The target is a transposase IS200-like domain-containing protein, with this sequence: MSNYRRARVPGATYFFTVNLRDRRSDLLVREVDLLRATVRATKARHPFHIDAWVVLPEHMHCMWTLPPGDSDFALRWKVIKFAFSRRLPDDETRTAAQAARGERGIWQRRYWEHLIRDDLDYQRHFDYLHYNPVKHGHVARVVDWPYSSFHRAVATGIYRTDWCVEPAHERGAYGE

The starting design is a 63-residue minibinder: MIELKFRLWRKIHKAYAAFLAAGGKSQDGLQEKVREVFDSLPEDEKEKLAPYKQRFINSVEVN

The binder's first helix lies across a site of mixed chemistry. Its Phe6 and Trp9 meet a hydrophobic patch around target Phe126 and Ile158, its Arg7 and Arg10 pair with target Asp119, and its His13 sits against target His49 and Asp51. The third helix rests on target Thr156 and Ile158. All structures and binding changes described here are a computational model's predictions, not observations.

The first trial puts methionine in place of Arg10, and the binder is predicted to bind more weakly than the starting design. Methionine still touches target Tyr122 but cannot form arginine's salt bridge with target Asp119, a loss it apparently fails to offset. The starting design remains the current lead.

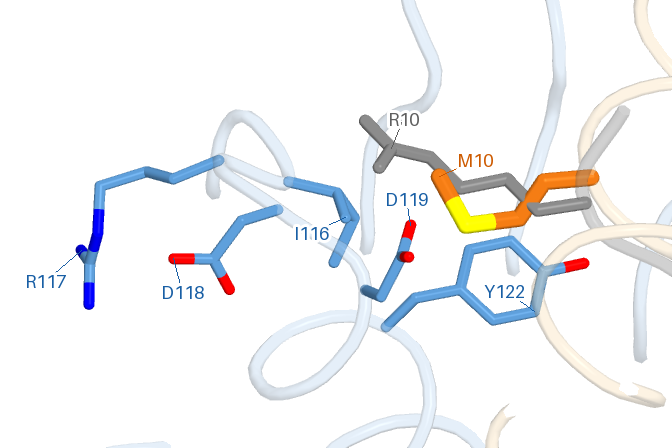
Methionine (new, orange) in place of Arg10 (old, gray), with target residues in blue, including Asp118, Asp119 and Tyr122. Each close-up shows one of several predicted models, with close polar atoms joined by dashes; the description keeps to bonds found in a majority of the models.

The binder bearing isoleucine in place of Phe6 is predicted to stick better, and becomes the current lead. Both side chains contact target Tyr122, Gln123, Phe126 and Ile158, so the smaller, branched one may simply fit more comfortably. Nearby, binder Lys5 and Trp9 gain hydrogen bonds to the target backbone at Gly157 and Asp51, respectively.

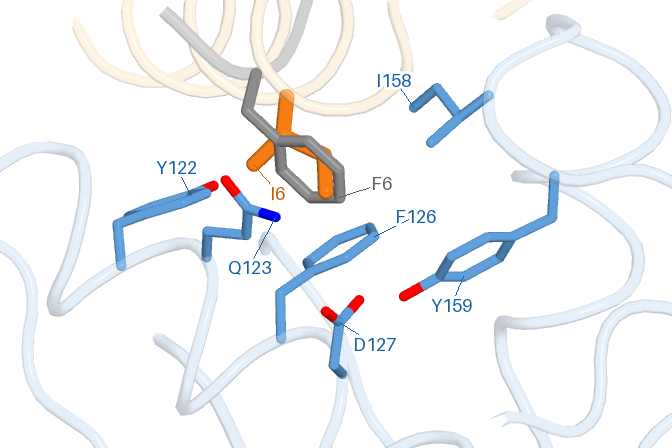
Isoleucine in place of Phe6, among target Tyr122, Gln123, Phe126 and Ile158.

With leucine in place of Ile6 and valine in place of Arg10, the binder likely ranks below the current lead. Leucine loses touch with target Tyr122, while valine keeps that neighbor but gives up target Asp118 and the salt bridge to Asp119. Either mutation could be responsible, and neither is kept.

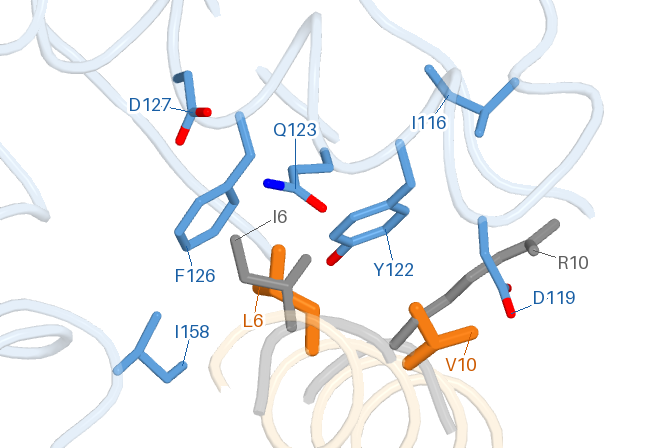
Leucine in place of Ile6 and valine in place of Arg10, near target Asp119, Tyr122 and Phe126.

Following a trial of methionine in place of Glu3 and arginine in place of Ile6, predicted binding is far weaker. Methionine adds contacts with target Asp119 and Leu120, and arginine trades target Tyr122 for a salt bridge with Asp127. Placing a charge against the hydrophobic patch plausibly costs more than the bridge repays, though the two mutations are not separated.

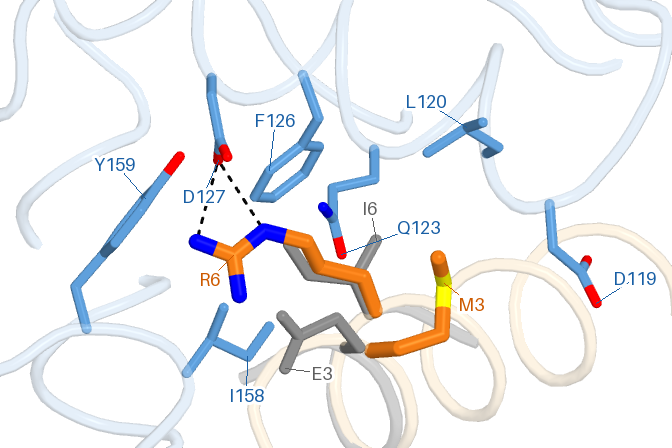
Methionine in place of Glu3 and arginine in place of Ile6, near target Leu120, Gln123, Phe126 and Asp127.

The binder bearing lysine in place of Arg7 is expected to stick about as well as the current lead, which stays unchanged. Each long, positively charged side chain leans on target Asp119 without forming a salt bridge in these models.

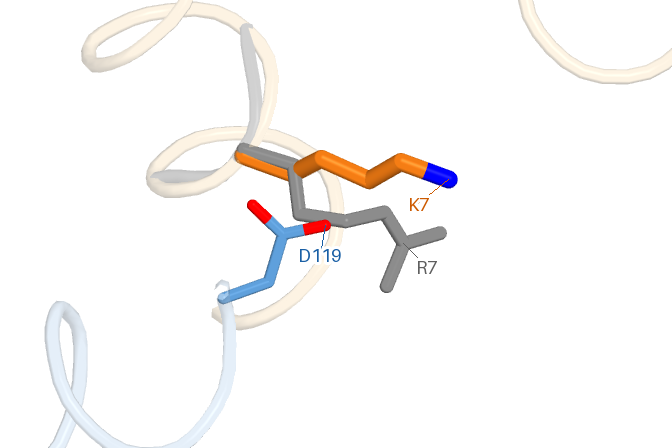
Lysine in place of Arg7, beside target Asp119.

With tyrosine in place of Arg55 and serine in place of Phe56, both in the third helix, the binder likely ranks far below the current lead. Tyrosine preserves the hydrogen bonds to the target backbone at Val154 and Ala155 and also bonds to Thr156. Serine, however, loses phenylalanine's hold on target Thr156 and Ile158. That missing hydrophobic cover is the likelier cause, although this pair cannot prove it.

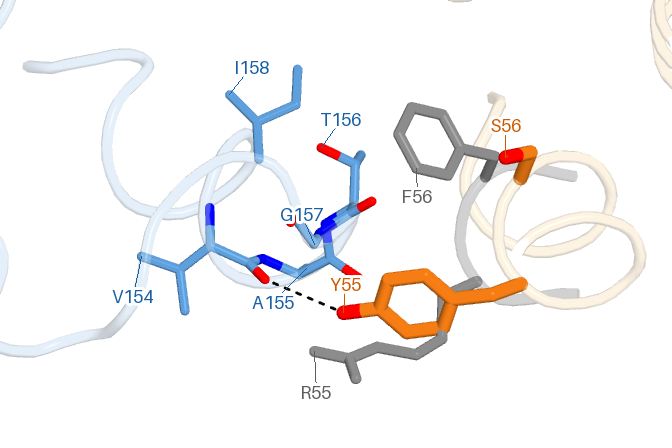
Tyrosine in place of Arg55 and serine in place of Phe56, with target Val154 through Ile158.

Following a trial of tryptophan in place of Arg10, the binder is modelled to bind about as strongly as before. The salt bridge to target Asp119 disappears, but the large ring reaches target Ile116 and hydrogen-bonds to target Thr13. These additions may supply compensation that methionine does not. Arg10 stays.

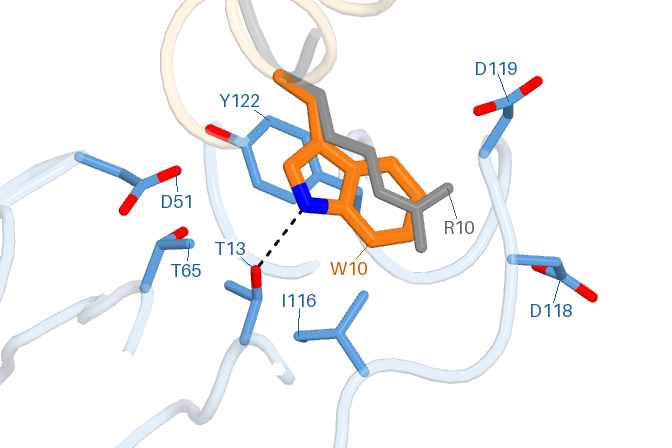
Tryptophan in place of Arg10, among target Thr13, Ile116, Asp119 and Tyr122.

The binder bearing arginine in place of Lys5 is predicted to stick worse than the current lead. Arginine retains the hydrogen bond to the backbone of target Gly157 and the contact with Ile158, but no longer nestles against Gly157. Its broad, flat tip may suit this loop less well, despite carrying the same charge.

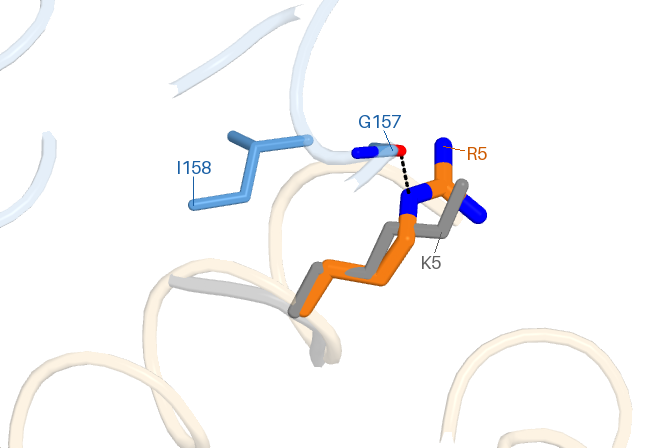
Arginine in place of Lys5, beside target Gly157 and Ile158.

With tyrosine in place of Arg7 and phenylalanine in place of Ala17, the binder likely ranks below the current lead. Tyrosine touches target Asp119 as arginine does. Alanine meets only target Thr65, whereas phenylalanine spreads over target Pro47 to His49 and Thr65 to Pro68, and binder Ala18 loses its contact with Pro68. Crowding is possible, but the contacts do not clearly explain the decline.

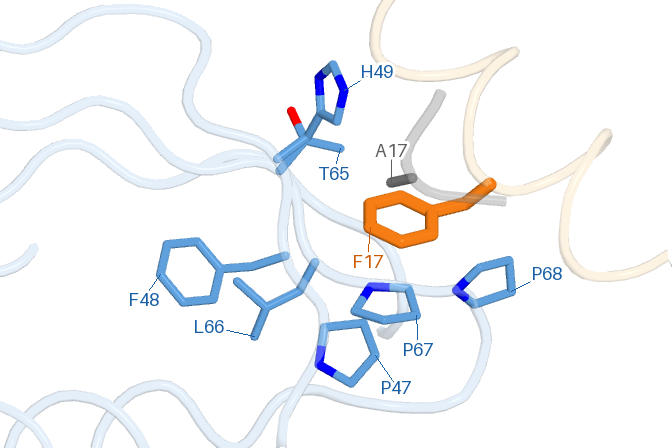
Phenylalanine in place of Ala17, with target Pro47 to His49 and Thr65 to Pro68.

Following a trial of asparagine in place of His13, the binder is predicted to bind more strongly, and becomes the current lead. In the preceding lead, histidine hydrogen-bonds only to target His49, while asparagine also bonds to target Asp51 and Tyr122. A compact amide that both donates and accepts hydrogen bonds seems well matched to this polar cluster.

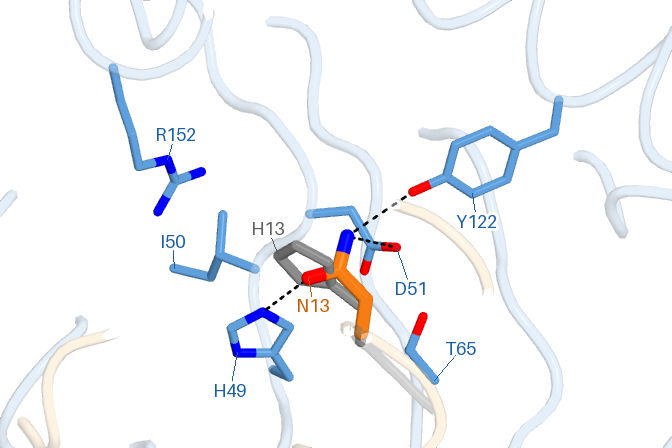
Asparagine in place of His13, among target His49, Asp51 and Tyr122.

The binder bearing serine in place of Asn13 and glycine in place of Ala21 is expected to stick better than the current lead, and both mutations carry forward. Serine keeps the hydrogen bonds to target His49 and Asp51 but not Tyr122. Glycine only grazes target Pro67, where alanine made steady contact. Binder Trp9 now reaches target His49, and binder Tyr16 hydrogen-bonds to target Lys43. Smaller residues may let the helix settle closer, but neither mutation can be credited alone.

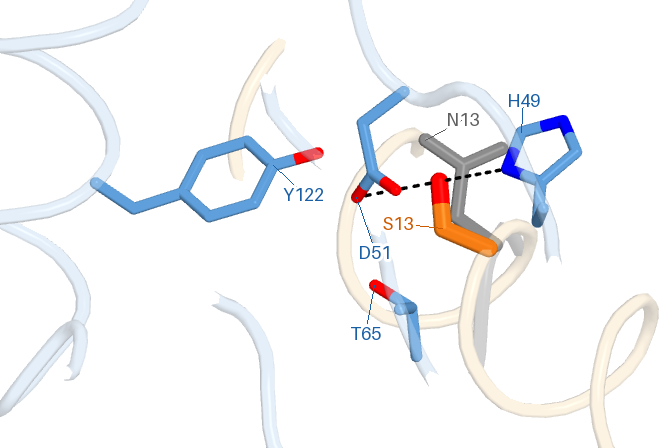
Serine in place of Asn13, among target His49, Asp51, Thr65 and Tyr122.

With lysine in place of Arg10 and leucine in place of Ala18, the binder likely ranks alongside the current lead. Lysine preserves the salt bridge to target Asp119 and the contact with Tyr122, while leucine, like alanine, finds only target Pro68. Neither is adopted.

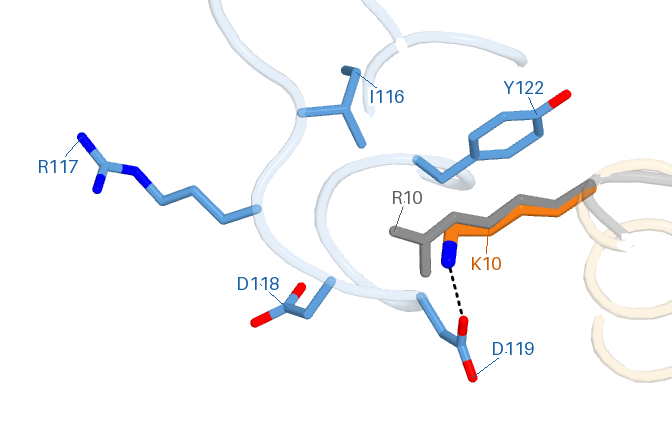
Lysine in place of Arg10, near target Asp118, Asp119 and Tyr122.

Following a trial of tyrosine in place of Ile2, computed binding is about as strong as before. Tyrosine extends beyond isoleucine's partner, target Tyr159, to Gln123 and Ile158, and hydrogen-bonds to target Asp127. The wider footprint brings no clear benefit, for reasons the contacts do not reveal, and Ile2 stays.

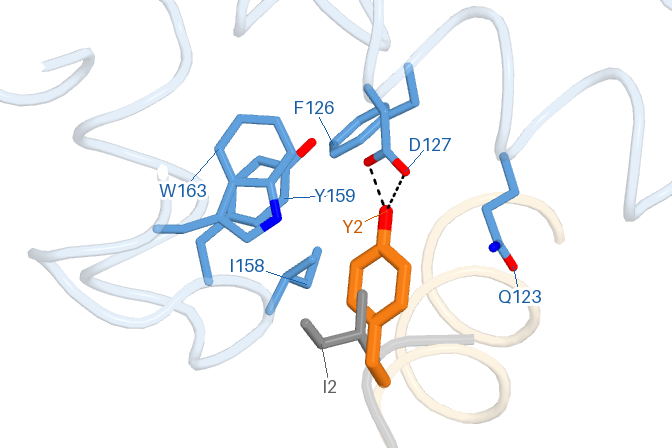
Tyrosine in place of Ile2, near target Gln123, Asp127, Ile158 and Tyr159.

The binder bearing alanine in place of Tyr16 and methionine in place of Leu20 is predicted to stick about as well as the current lead. Alanine gives up the hydrogen bond to target Lys43 but still touches target His49, and methionine shifts position 20 from target Pro47 to that same histidine. The lost bond appears dispensable or compensated, and the lead is unchanged.

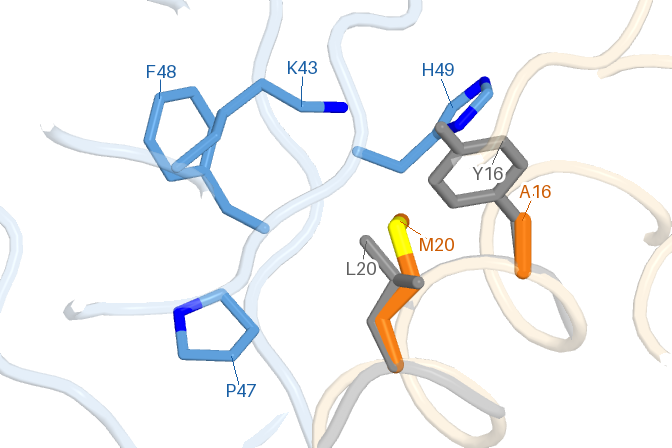
Alanine in place of Tyr16 and methionine in place of Leu20, near target Lys43, Pro47 and His49.

With phenylalanine in place of Ile6 and leucine in place of Arg55, the binder likely ranks below the current lead. Phenylalanine exchanges target Tyr122 for Tyr159. Leucine stays against target Thr156, but its nonpolar side chain cannot reproduce the hydrogen bonds to the backbone of Val154 and Ala155. Both may contribute, and the result agrees with the earlier preference for Ile6.

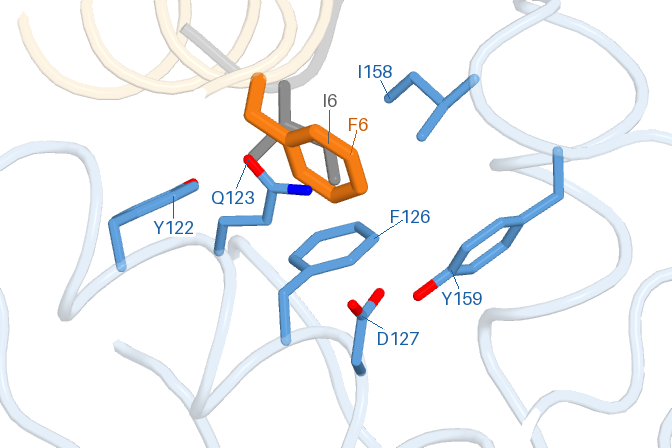
Phenylalanine in place of Ile6, among target Tyr122, Phe126, Ile158 and Tyr159.

Following a trial of alanine in place of Arg7, the binder is expected to bind about as strongly as before. Alanine scarcely reaches target Asp119, suggesting that arginine's contact there adds little. The current lead stands.

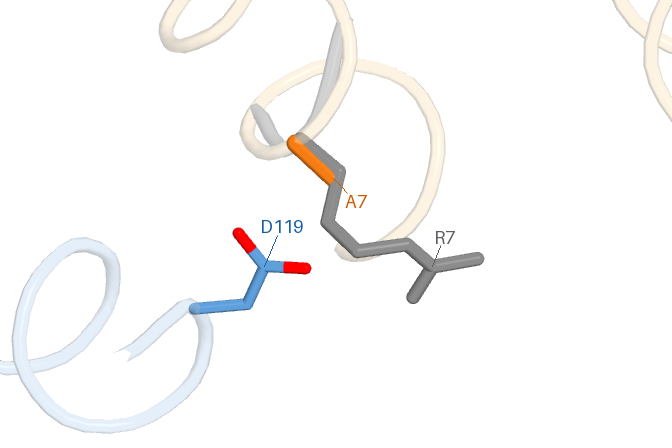
Alanine in place of Arg7, beside target Asp119.

The binder bearing valine in place of Trp9 and aspartate in place of Tyr52 is predicted to stick worse than the current lead. Valine touches target Tyr122 and Ile158 but loses His49, Phe126, Arg152 and the hydrogen bond to the backbone of Asp51. In the third helix, aspartate abandons tyrosine's contact with target Gly157. Removing either aromatic ring could account for the drop.

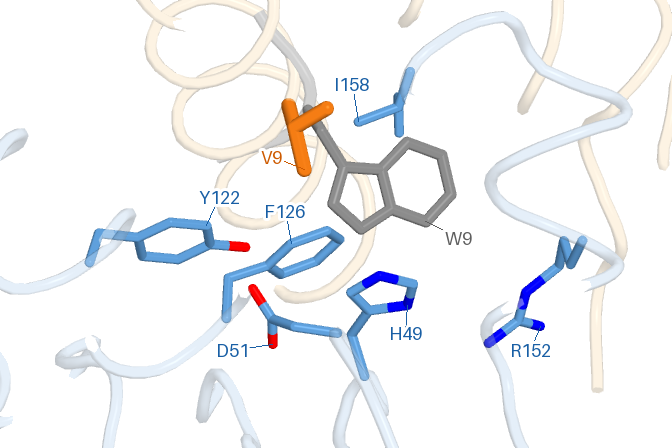
Valine in place of Trp9, among target His49, Asp51, Phe126 and Ile158.

The best design overall carries isoleucine in place of Phe6, serine in place of His13 and glycine in place of Ala21, and is predicted to bind far better than the start: MIELKIRLWRKISKAYAAFLGAGGKSQDGLQEKVREVFDSLPEDEKEKLAPYKQRFINSVEVN

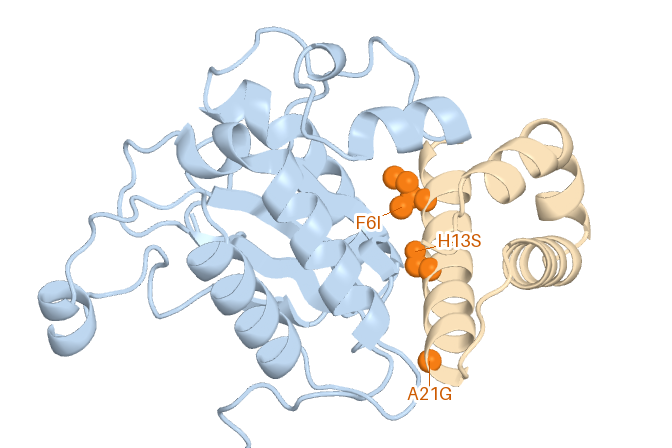
The final complex, with the target pale blue, the binder pale orange and side chains that differ from the start as orange spheres.

The predictions favor a binder that covers the target's hydrophobic patch with isoleucine at position 6 and, judging from paired mutations, large aromatics at 9 and 56. They favor a small hydrogen-bonding residue at 13, with serine alongside Gly21 faring best, and retaining Lys5 and Arg55 to engage the target backbone. Position 10 accepts either a positive charge facing target Asp119 or a tryptophan with additional contacts, while positions 2, 7, 16, 18 and 20 appear more tolerant. The predictions disfavor methionine at 10 and arginine at 5 and, less certainly, a charge at 6, a bulky ring at 17 and small side chains at 9 or 56.